The target is a CHRD domain-containing protein from Verrucomicrobiota, and the binder is a 66-residue minibinder.

Target sequence: MKKILLPLIAVGLLAGRQTLLAATEDFTISLDAPQEGDPADTSAASGSGTLTLDTAANTLTFNNIIWSGLESDSTVSHIHGPAAAGVNANPIYFLSAPGTFTTTGAAIRNGTISGTLTLTDPPGVGPAYSIANQISDLEGGLWYINIHSSVFPNGEIRGQILPVPEPSILALFGLSASALLWHLRRRGG

Starting binder, the first template: MSEAEENYKYWFKVYIESLLEAEEEWIKNPELYANIDYDEFAKSYAKDAWEKYLEALKEFEEEKKQ

This is the structural model for those sequences.
């Protein structure tokens, strides 16, 4: 009777998890100057925040990413990719045009990135790039955001967009491990 | 606000406008620009505005030393 209960609990949790995996994925970002890979860029500027991908709607939401402390006035901001950390790529989406995701200009040394981007093929800029490959490359950590400034026209701060692990998998493993340890204690004393 | 300060801010605005125009040109011609480094394209596109901004900024910085 008790051995049958453990398999039933695990099956129930896995079935529930499959339903919860339908559409959204979470990401994190940390922007700084070392990620630009320019030895002349010793800026202490930084940024951080989260993003949410909705694979049913093909949207990427910027959850109020905060950036601050630029050495010079902000100019433009982009998503670039595909490229691993330390590798440069051309932009795939522009973030700085009026009425878009971030504000740049004279005397602007801090700000936010917010709003919802719809993925397209071709993307906002560049050649054909299928939405499936865009999502796969984003999930692989191959997209980055940068913020350009007057002293650093190629970018002052940069961060790769990195996936956040699903916490319910860890809970399932913890429940299974606890049940096994409890079972082993009953048998071994 | 001094004329020099207003002038360098004006040319910085023109520089940003040139960068945004480069973005629009890139969007219009994605196949033409597919093998070109965007940062080099944008710098070349906005070069005149950048040079005027640098000149205006130099005059403002000289005013601040007085």

Everything said here about structure and binding is computed by a structure prediction model, and no experiment has tested it.

The first candidate carries L20K + I36N. For this variant, binding to the target probably deteriorates, so the template stays as it is. In the template, L20 on the binder's helix 1 lightly touches the target's V76, S96, A97 and P98; K20 has no lasting contact there. I36, in a loop, pairs with the target's N90 through its backbone, and N36 keeps that bond. The likelier weak point is therefore K20, whose charge gains nothing from a mostly nonpolar patch.

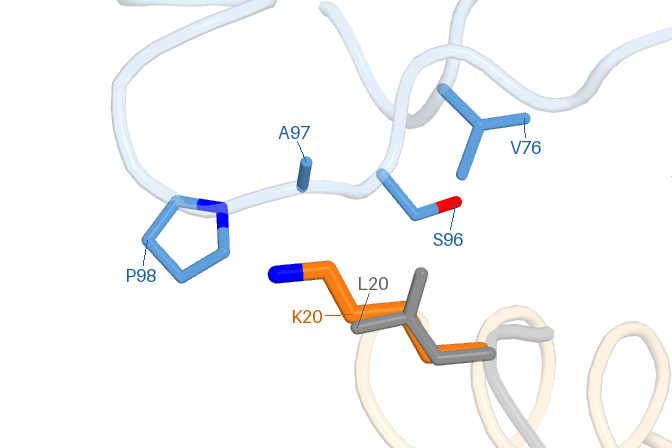
Close-up of L20K, with the old side chain in gray, the new one in orange and the target's V76, S96, A97 and P98 in blue. Each close-up shows one of several predicted models, with close polar atoms joined by dashes; the text goes by what most predictions agree on, which may be fewer bonds.

The second candidate combines F12I + I16N + L19Y + W26S, all on helix 1. With these in place, the target is predicted to be engaged far worse than by the template, which is kept. F12 packs against the target's D73, T75, G105, A106 and S150, I16 against T75 and G105, L19 against T75 and V76, and W26 against V125. The model cannot place the new side chains with confidence. A plausible reason is the loss of nonpolar bulk, since F12I and W26S shrink large aromatics and I16N puts a polar group in a greasy spot.

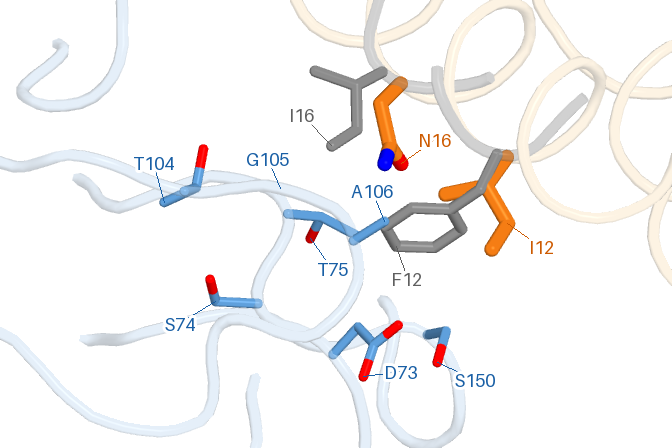
Close-up of F12I and I16N, laid onto the earlier design's pose, with the target's D73, S74, T75, T104, G105, A106 and S150.

Next comes Y15P + W26F. The pair is predicted to be strongly unfavorable for binding, and the template stands. Y15 sits mid-helix and packs on the target's T75, while W26, further along, packs on V125. No reliable pose emerges for either replacement. Proline is a poor fit inside a helix, so Y15P may well disturb helix 1 itself, though W26F could contribute too.

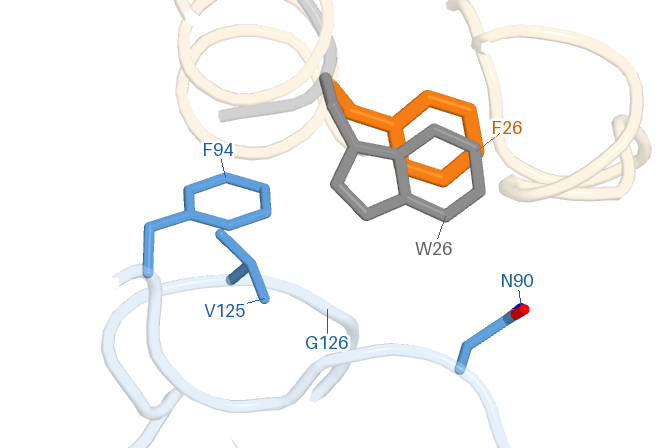
Close-up of W26F, laid onto the earlier design's pose, with the target's N90, F94, V125 and G126.

A34V + D39L moves to helices 2 and 3. For this variant, binding probably deteriorates by a wide margin, and neither substitution is kept. A34 has no lasting contact with the target, whereas D39 packs against the target's N154. Leucine removes a charge and offers polar N154 nothing to pair with, which may matter, but the new arrangement is too uncertain to say more.

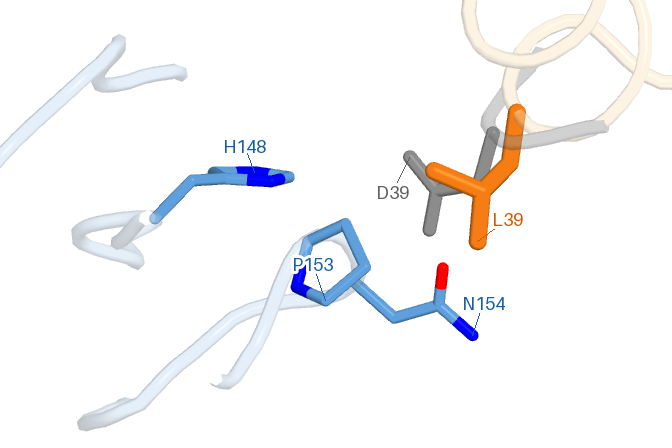
Close-up of D39L, laid onto the earlier design's pose, with the target's H148, P153 and N154.

The following candidate has L20R + W26V. With both in place, the target is expected to be engaged worse than by the template, which carries on unchanged. R20 still grazes the target's V76 and S96 and now T75. V26 keeps the contact with V125 and adds F94. Yet contacts disappear elsewhere: I27 leaves V125, Y38 no longer packs on N90, and K43 comes off P153. Perhaps the much smaller valine fills the space less well than tryptophan and lets neighboring contacts loosen.

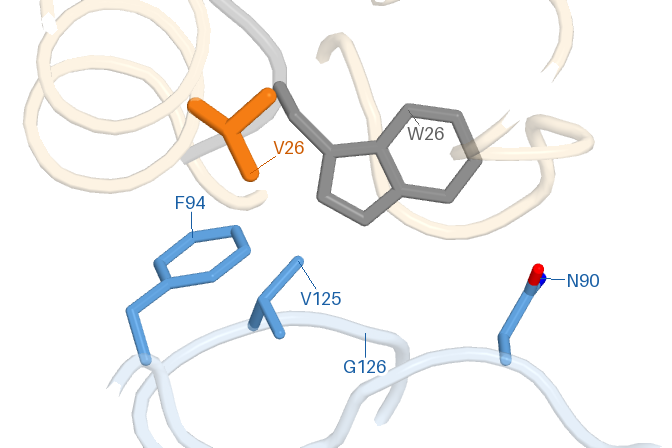
Close-up of W26V, with the target's N90, F94, V125 and G126.

Now two glutamines: Y15Q + E23Q. Together they are predicted to be unfavorable for binding, so the template remains. Q15 trades the packing on the target's T75 for a hydrogen bond to S150 and packing there. Q23 keeps what E23 has, a hydrogen bond to H78 and packing on F94. Nearby, F12 gains I108 but loses T75 and A106, I16 loses G105, and W50 gains a hydrogen bond to the backbone of S150. The likely cost is this lost nonpolar packing around position 15, which new polar bonds do not seem to repay.

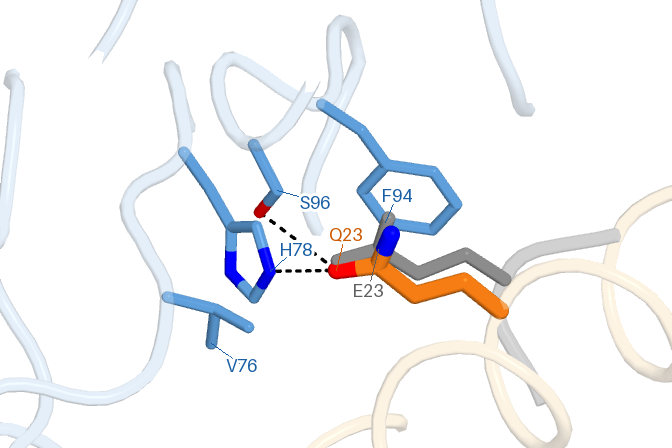
Close-up of E23Q, with the target's V76, H78, F94 and S96.

L20R + Y38M + D39Y + K43H changes four positions at once. For this variant, binding probably deteriorates sharply, and the template is retained. Three of the sites are on helix 3. There, Y38 packs on the target's H78, N90, P91 and F94 while its backbone bonds to N90; D39 packs on N154 and K43 on P153. None of the replacements settles into a trustworthy position. Methionine gives up the aromatic ring that faces H78 and F94, a reasonable suspect among four.

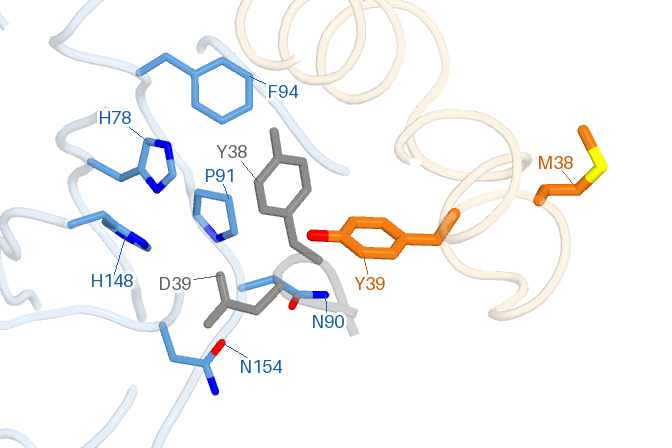
Close-up of Y38M and D39Y, laid onto the earlier design's pose, with the target's H78, N90, P91, F94, H148 and N154.

Two neighboring leucines become histidines in L19H + L20H. With them in place, the target is predicted to be engaged far worse than by the template, so both leucines stay. L19 packs on the target's T75 and V76, but H19 only brushes V76. The light contacts of L20 vanish altogether with H20. Histidine is more polar than leucine, which probably suits this patch poorly.

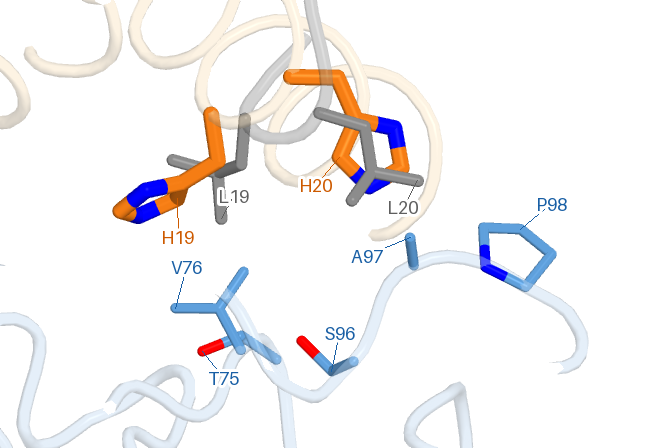
Close-up of L20H and L19H, with the target's T75, V76, S96, A97 and P98.

The next candidate carries F12I + Y15R + L20I + D39N. This set is predicted to be highly unfavorable for binding, and the template is untouched. It replaces two aromatics on helix 1, F12 and Y15, that both pack on the target's T75. The model offers no dependable position for any of the four new side chains. Losing two rings from one surface may be the main harm, but the trial cannot separate them from L20I or D39N.

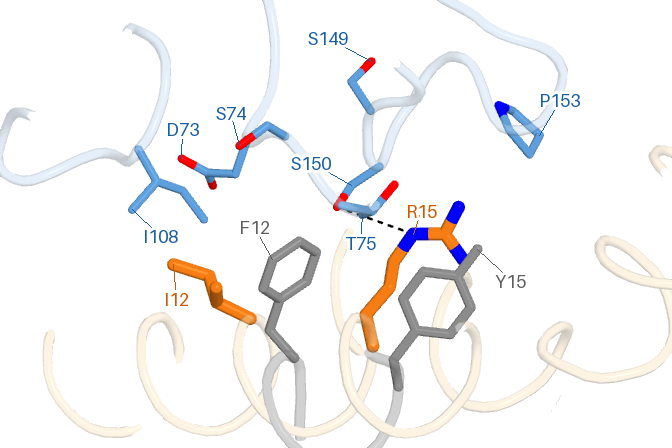
Close-up of F12I and Y15R, with the target's D73, S74, T75, I108, S149, S150 and P153.

Consider E23K + W26L + P30D + K43A. For this variant, binding probably falls away badly, so the template persists. E23 hydrogen-bonds to the target's H78 and packs on F94, W26 packs on V125, and K43 packs on P153; P30 has no lasting contact. The new contacts cannot be read with confidence. E23K reverses the charge beside H78, while W26L and K43A both cut side-chain size, so several losses could add up.

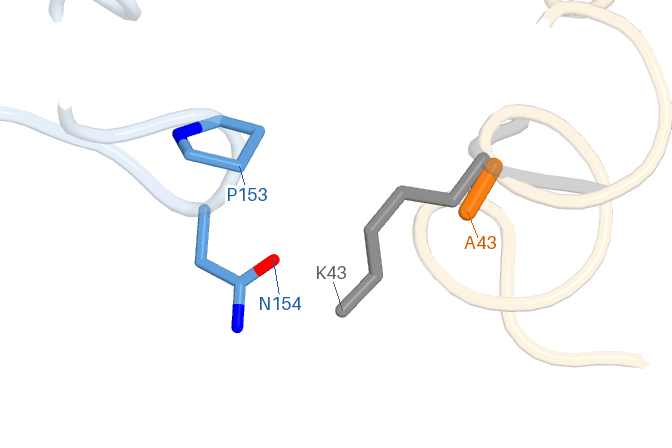
Close-up of K43A, laid onto the earlier design's pose, with the target's P153 and N154.

Then comes E23D + P30L + I36T + Y38L. With these in place, the target is expected to be engaged far worse than by the template, and none is adopted. Aspartate keeps the charge of E23 but is shorter, which may weaken its reach to the target's H78. Leucine at 38 removes the ring that packs on H78, N90, P91 and F94. Either could hurt, and the uncertain pose does not tell them apart.

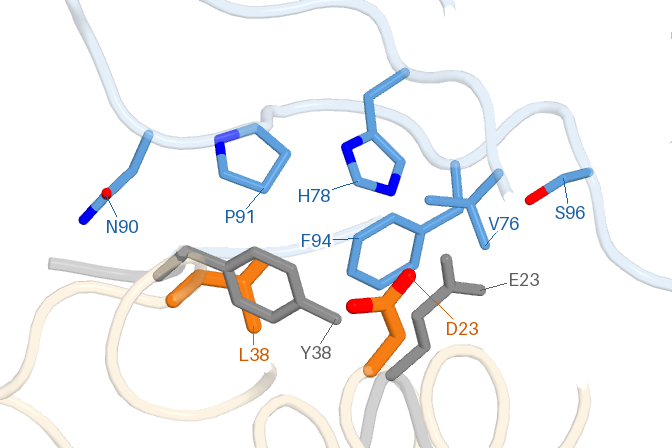
Close-up of Y38L and E23D, laid onto the earlier design's pose, with the target's V76, H78, N90, P91, F94 and S96.

Y15W + L19D + E23D + D39N returns mostly to helix 1. The combination is predicted to be very unfavorable for binding, and the template holds. L19D is the starkest change, putting a negative charge where leucine packs on the target's T75 and V76. That is a likely problem, though the model settles on no clear placement for any of the four, and E23D is again present.

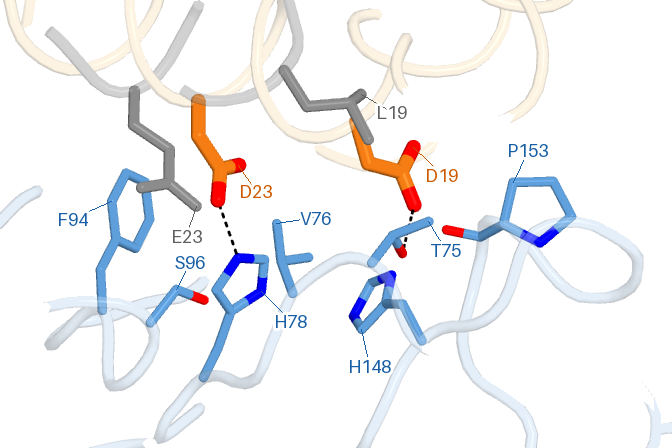
Close-up of E23D and L19D, with the target's T75, V76, H78, F94, S96, H148 and P153.

D37E + Y53L looks milder on paper. For this variant, binding probably deteriorates greatly all the same, and the template is kept. D37 only grazes the target's N90, and Y53, on helix 3, only grazes S150. Such slight contacts do not explain so large a drop, and the new pose is too unsure to help.

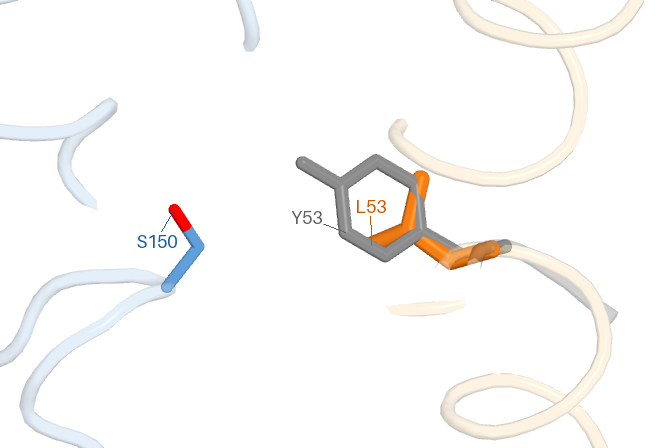
Close-up of Y53L, laid onto the earlier design's pose, with the target's S150.

The next candidate is I16V + Y38W. With both in place, the target is predicted to be engaged better than by the template, so this candidate becomes the new template, carrying V16 and W38. V16 keeps T75 but gives up G105. W38 still packs on the target's H78, P91 and F94 and keeps its backbone bond to N90, losing only the packing on N90. Elsewhere, Y8 gains a hydrogen bond to D73, Y15 reaches S150 and W26 reaches F94, while W50 stops packing on S150. Tryptophan's large aromatic surface plausibly suits the H78, P91 and F94 patch, but the two substitutions are not tested apart.

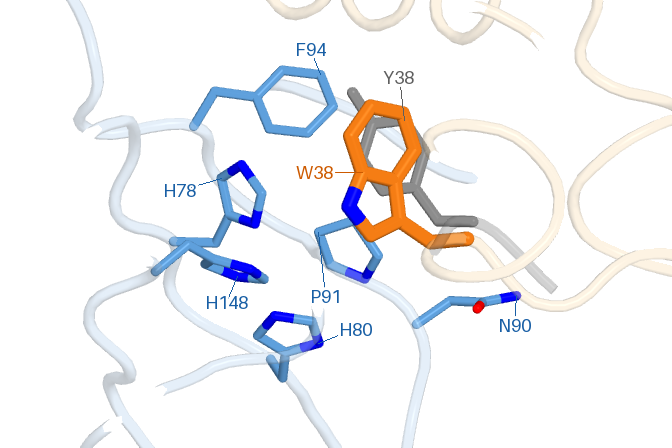
Close-up of Y38W, with the target's H78, H80, N90, P91, F94 and H148.

On this new template, F12W + L19F + Y33H + D39H is tried. The set is predicted to be strongly unfavorable for binding, and V16 and W38 carry on without it. F12 packs on the target's D73, T75, G105 and A106, L19 on T75 and V76, Y33 on G126 and P127, and D39 on N154. No sound pose replaces these contacts. Two larger rings on helix 1 may crowd a surface that already fits closely.

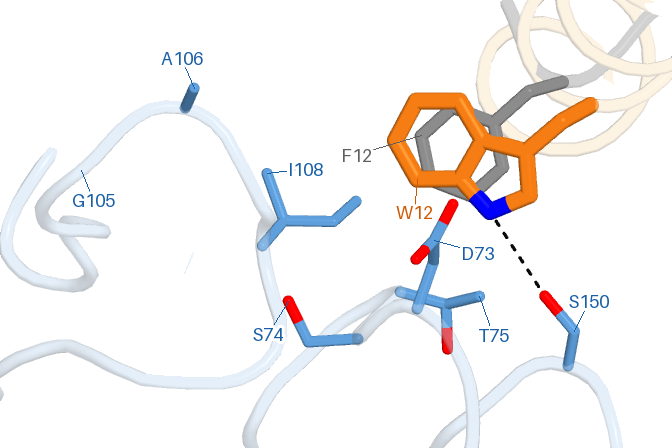
Close-up of F12W, with the target's D73, S74, T75, G105, A106, I108 and S150.

F12M + L20M + D37W + D39S follows. For this variant, binding probably deteriorates, and the template does not change. M12 holds D73 and gains I108 but loses T75, G105 and A106. M20 grazes only S96. W37 now packs on N88, A89 and N90, Y33 gains N90, and S39 adds a hydrogen bond to N154. New contacts at the loop thus fail to bring a predicted gain, perhaps because methionine lacks the ring of F12.

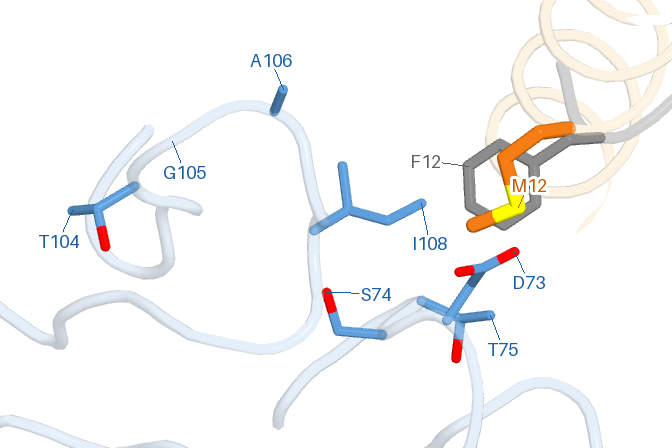
Close-up of F12M, with the target's D73, S74, T75, T104, G105, A106 and I108.

Another four-way candidate has K9L + F12H + I27T + W50R. With these in place, the target is predicted to be engaged better than by the template, and all four are carried forward. H12 still packs on D73, swaps T75, G105 and A106 for I108, and hydrogen-bonds to the backbone of S74. R50 keeps W50's hydrogen bond to the backbone of S150 and its packing on P153. L9 moves from a light touch on A106 to one on I108, T27 now only grazes F94, G124 and V125, and Y53 gains packing on D73. Histidine's mix of ring and polarity may suit this spot, though the gain belongs to the group.

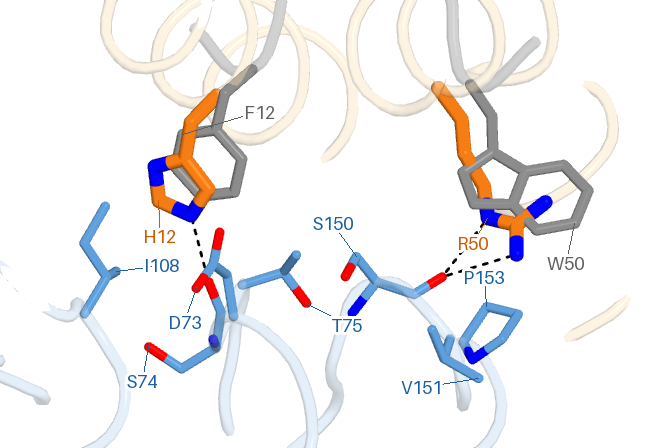
Close-up of F12H and W50R, with the target's D73, S74, T75, I108, S150, V151 and P153.

This candidate is the best design overall, predicted to bind better than the start. It differs by K9L, F12H, I16V, I27T, Y38W and W50R.

Final binder: MSEAEENYLYWHKVYVESLLEAEEEWTKNPELYANIDWDEFAKSYAKDAREKYLEALKEFEEEKKQ

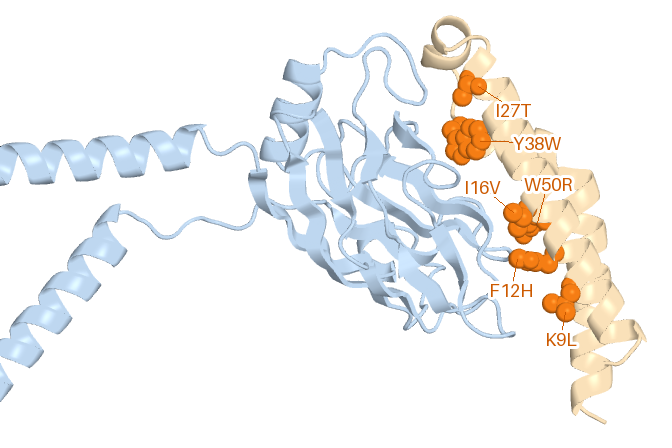
The whole final complex, with the target in pale blue, the binder in pale orange and the side chains that differ from the start as orange spheres.

What the predictions favor is a binder whose helix 1 lies along the target's T75, V76 and F94, with helix 3 closing over H78, P91 and the S150 to N154 loop. No substitution is tested alone, so each lesson is a tendency. Position 38 wants a broad aromatic: tryptophan is in a winning pair, while methionine and leucine appear only in losing sets. Position 26 also seems to want tryptophan, as serine, phenylalanine, valine and leucine all come with losses. Position 19 favors leucine over polar, charged or aromatic replacements, and position 16 accepts valine. Position 12 works as phenylalanine or, in the final design, as histidine bonded to S74; isoleucine, methionine and tryptophan do not help. Position 15 is best left as tyrosine.

Among polar sites, position 23 favors glutamate facing H78, position 39 aspartate beside N154, and position 43 lysine near P153 and N154. Arginine serves well at position 50. The things to avoid are proline within helix 1, charge or extra polarity at positions 19 and 20, and trading established packing for a few new polar contacts.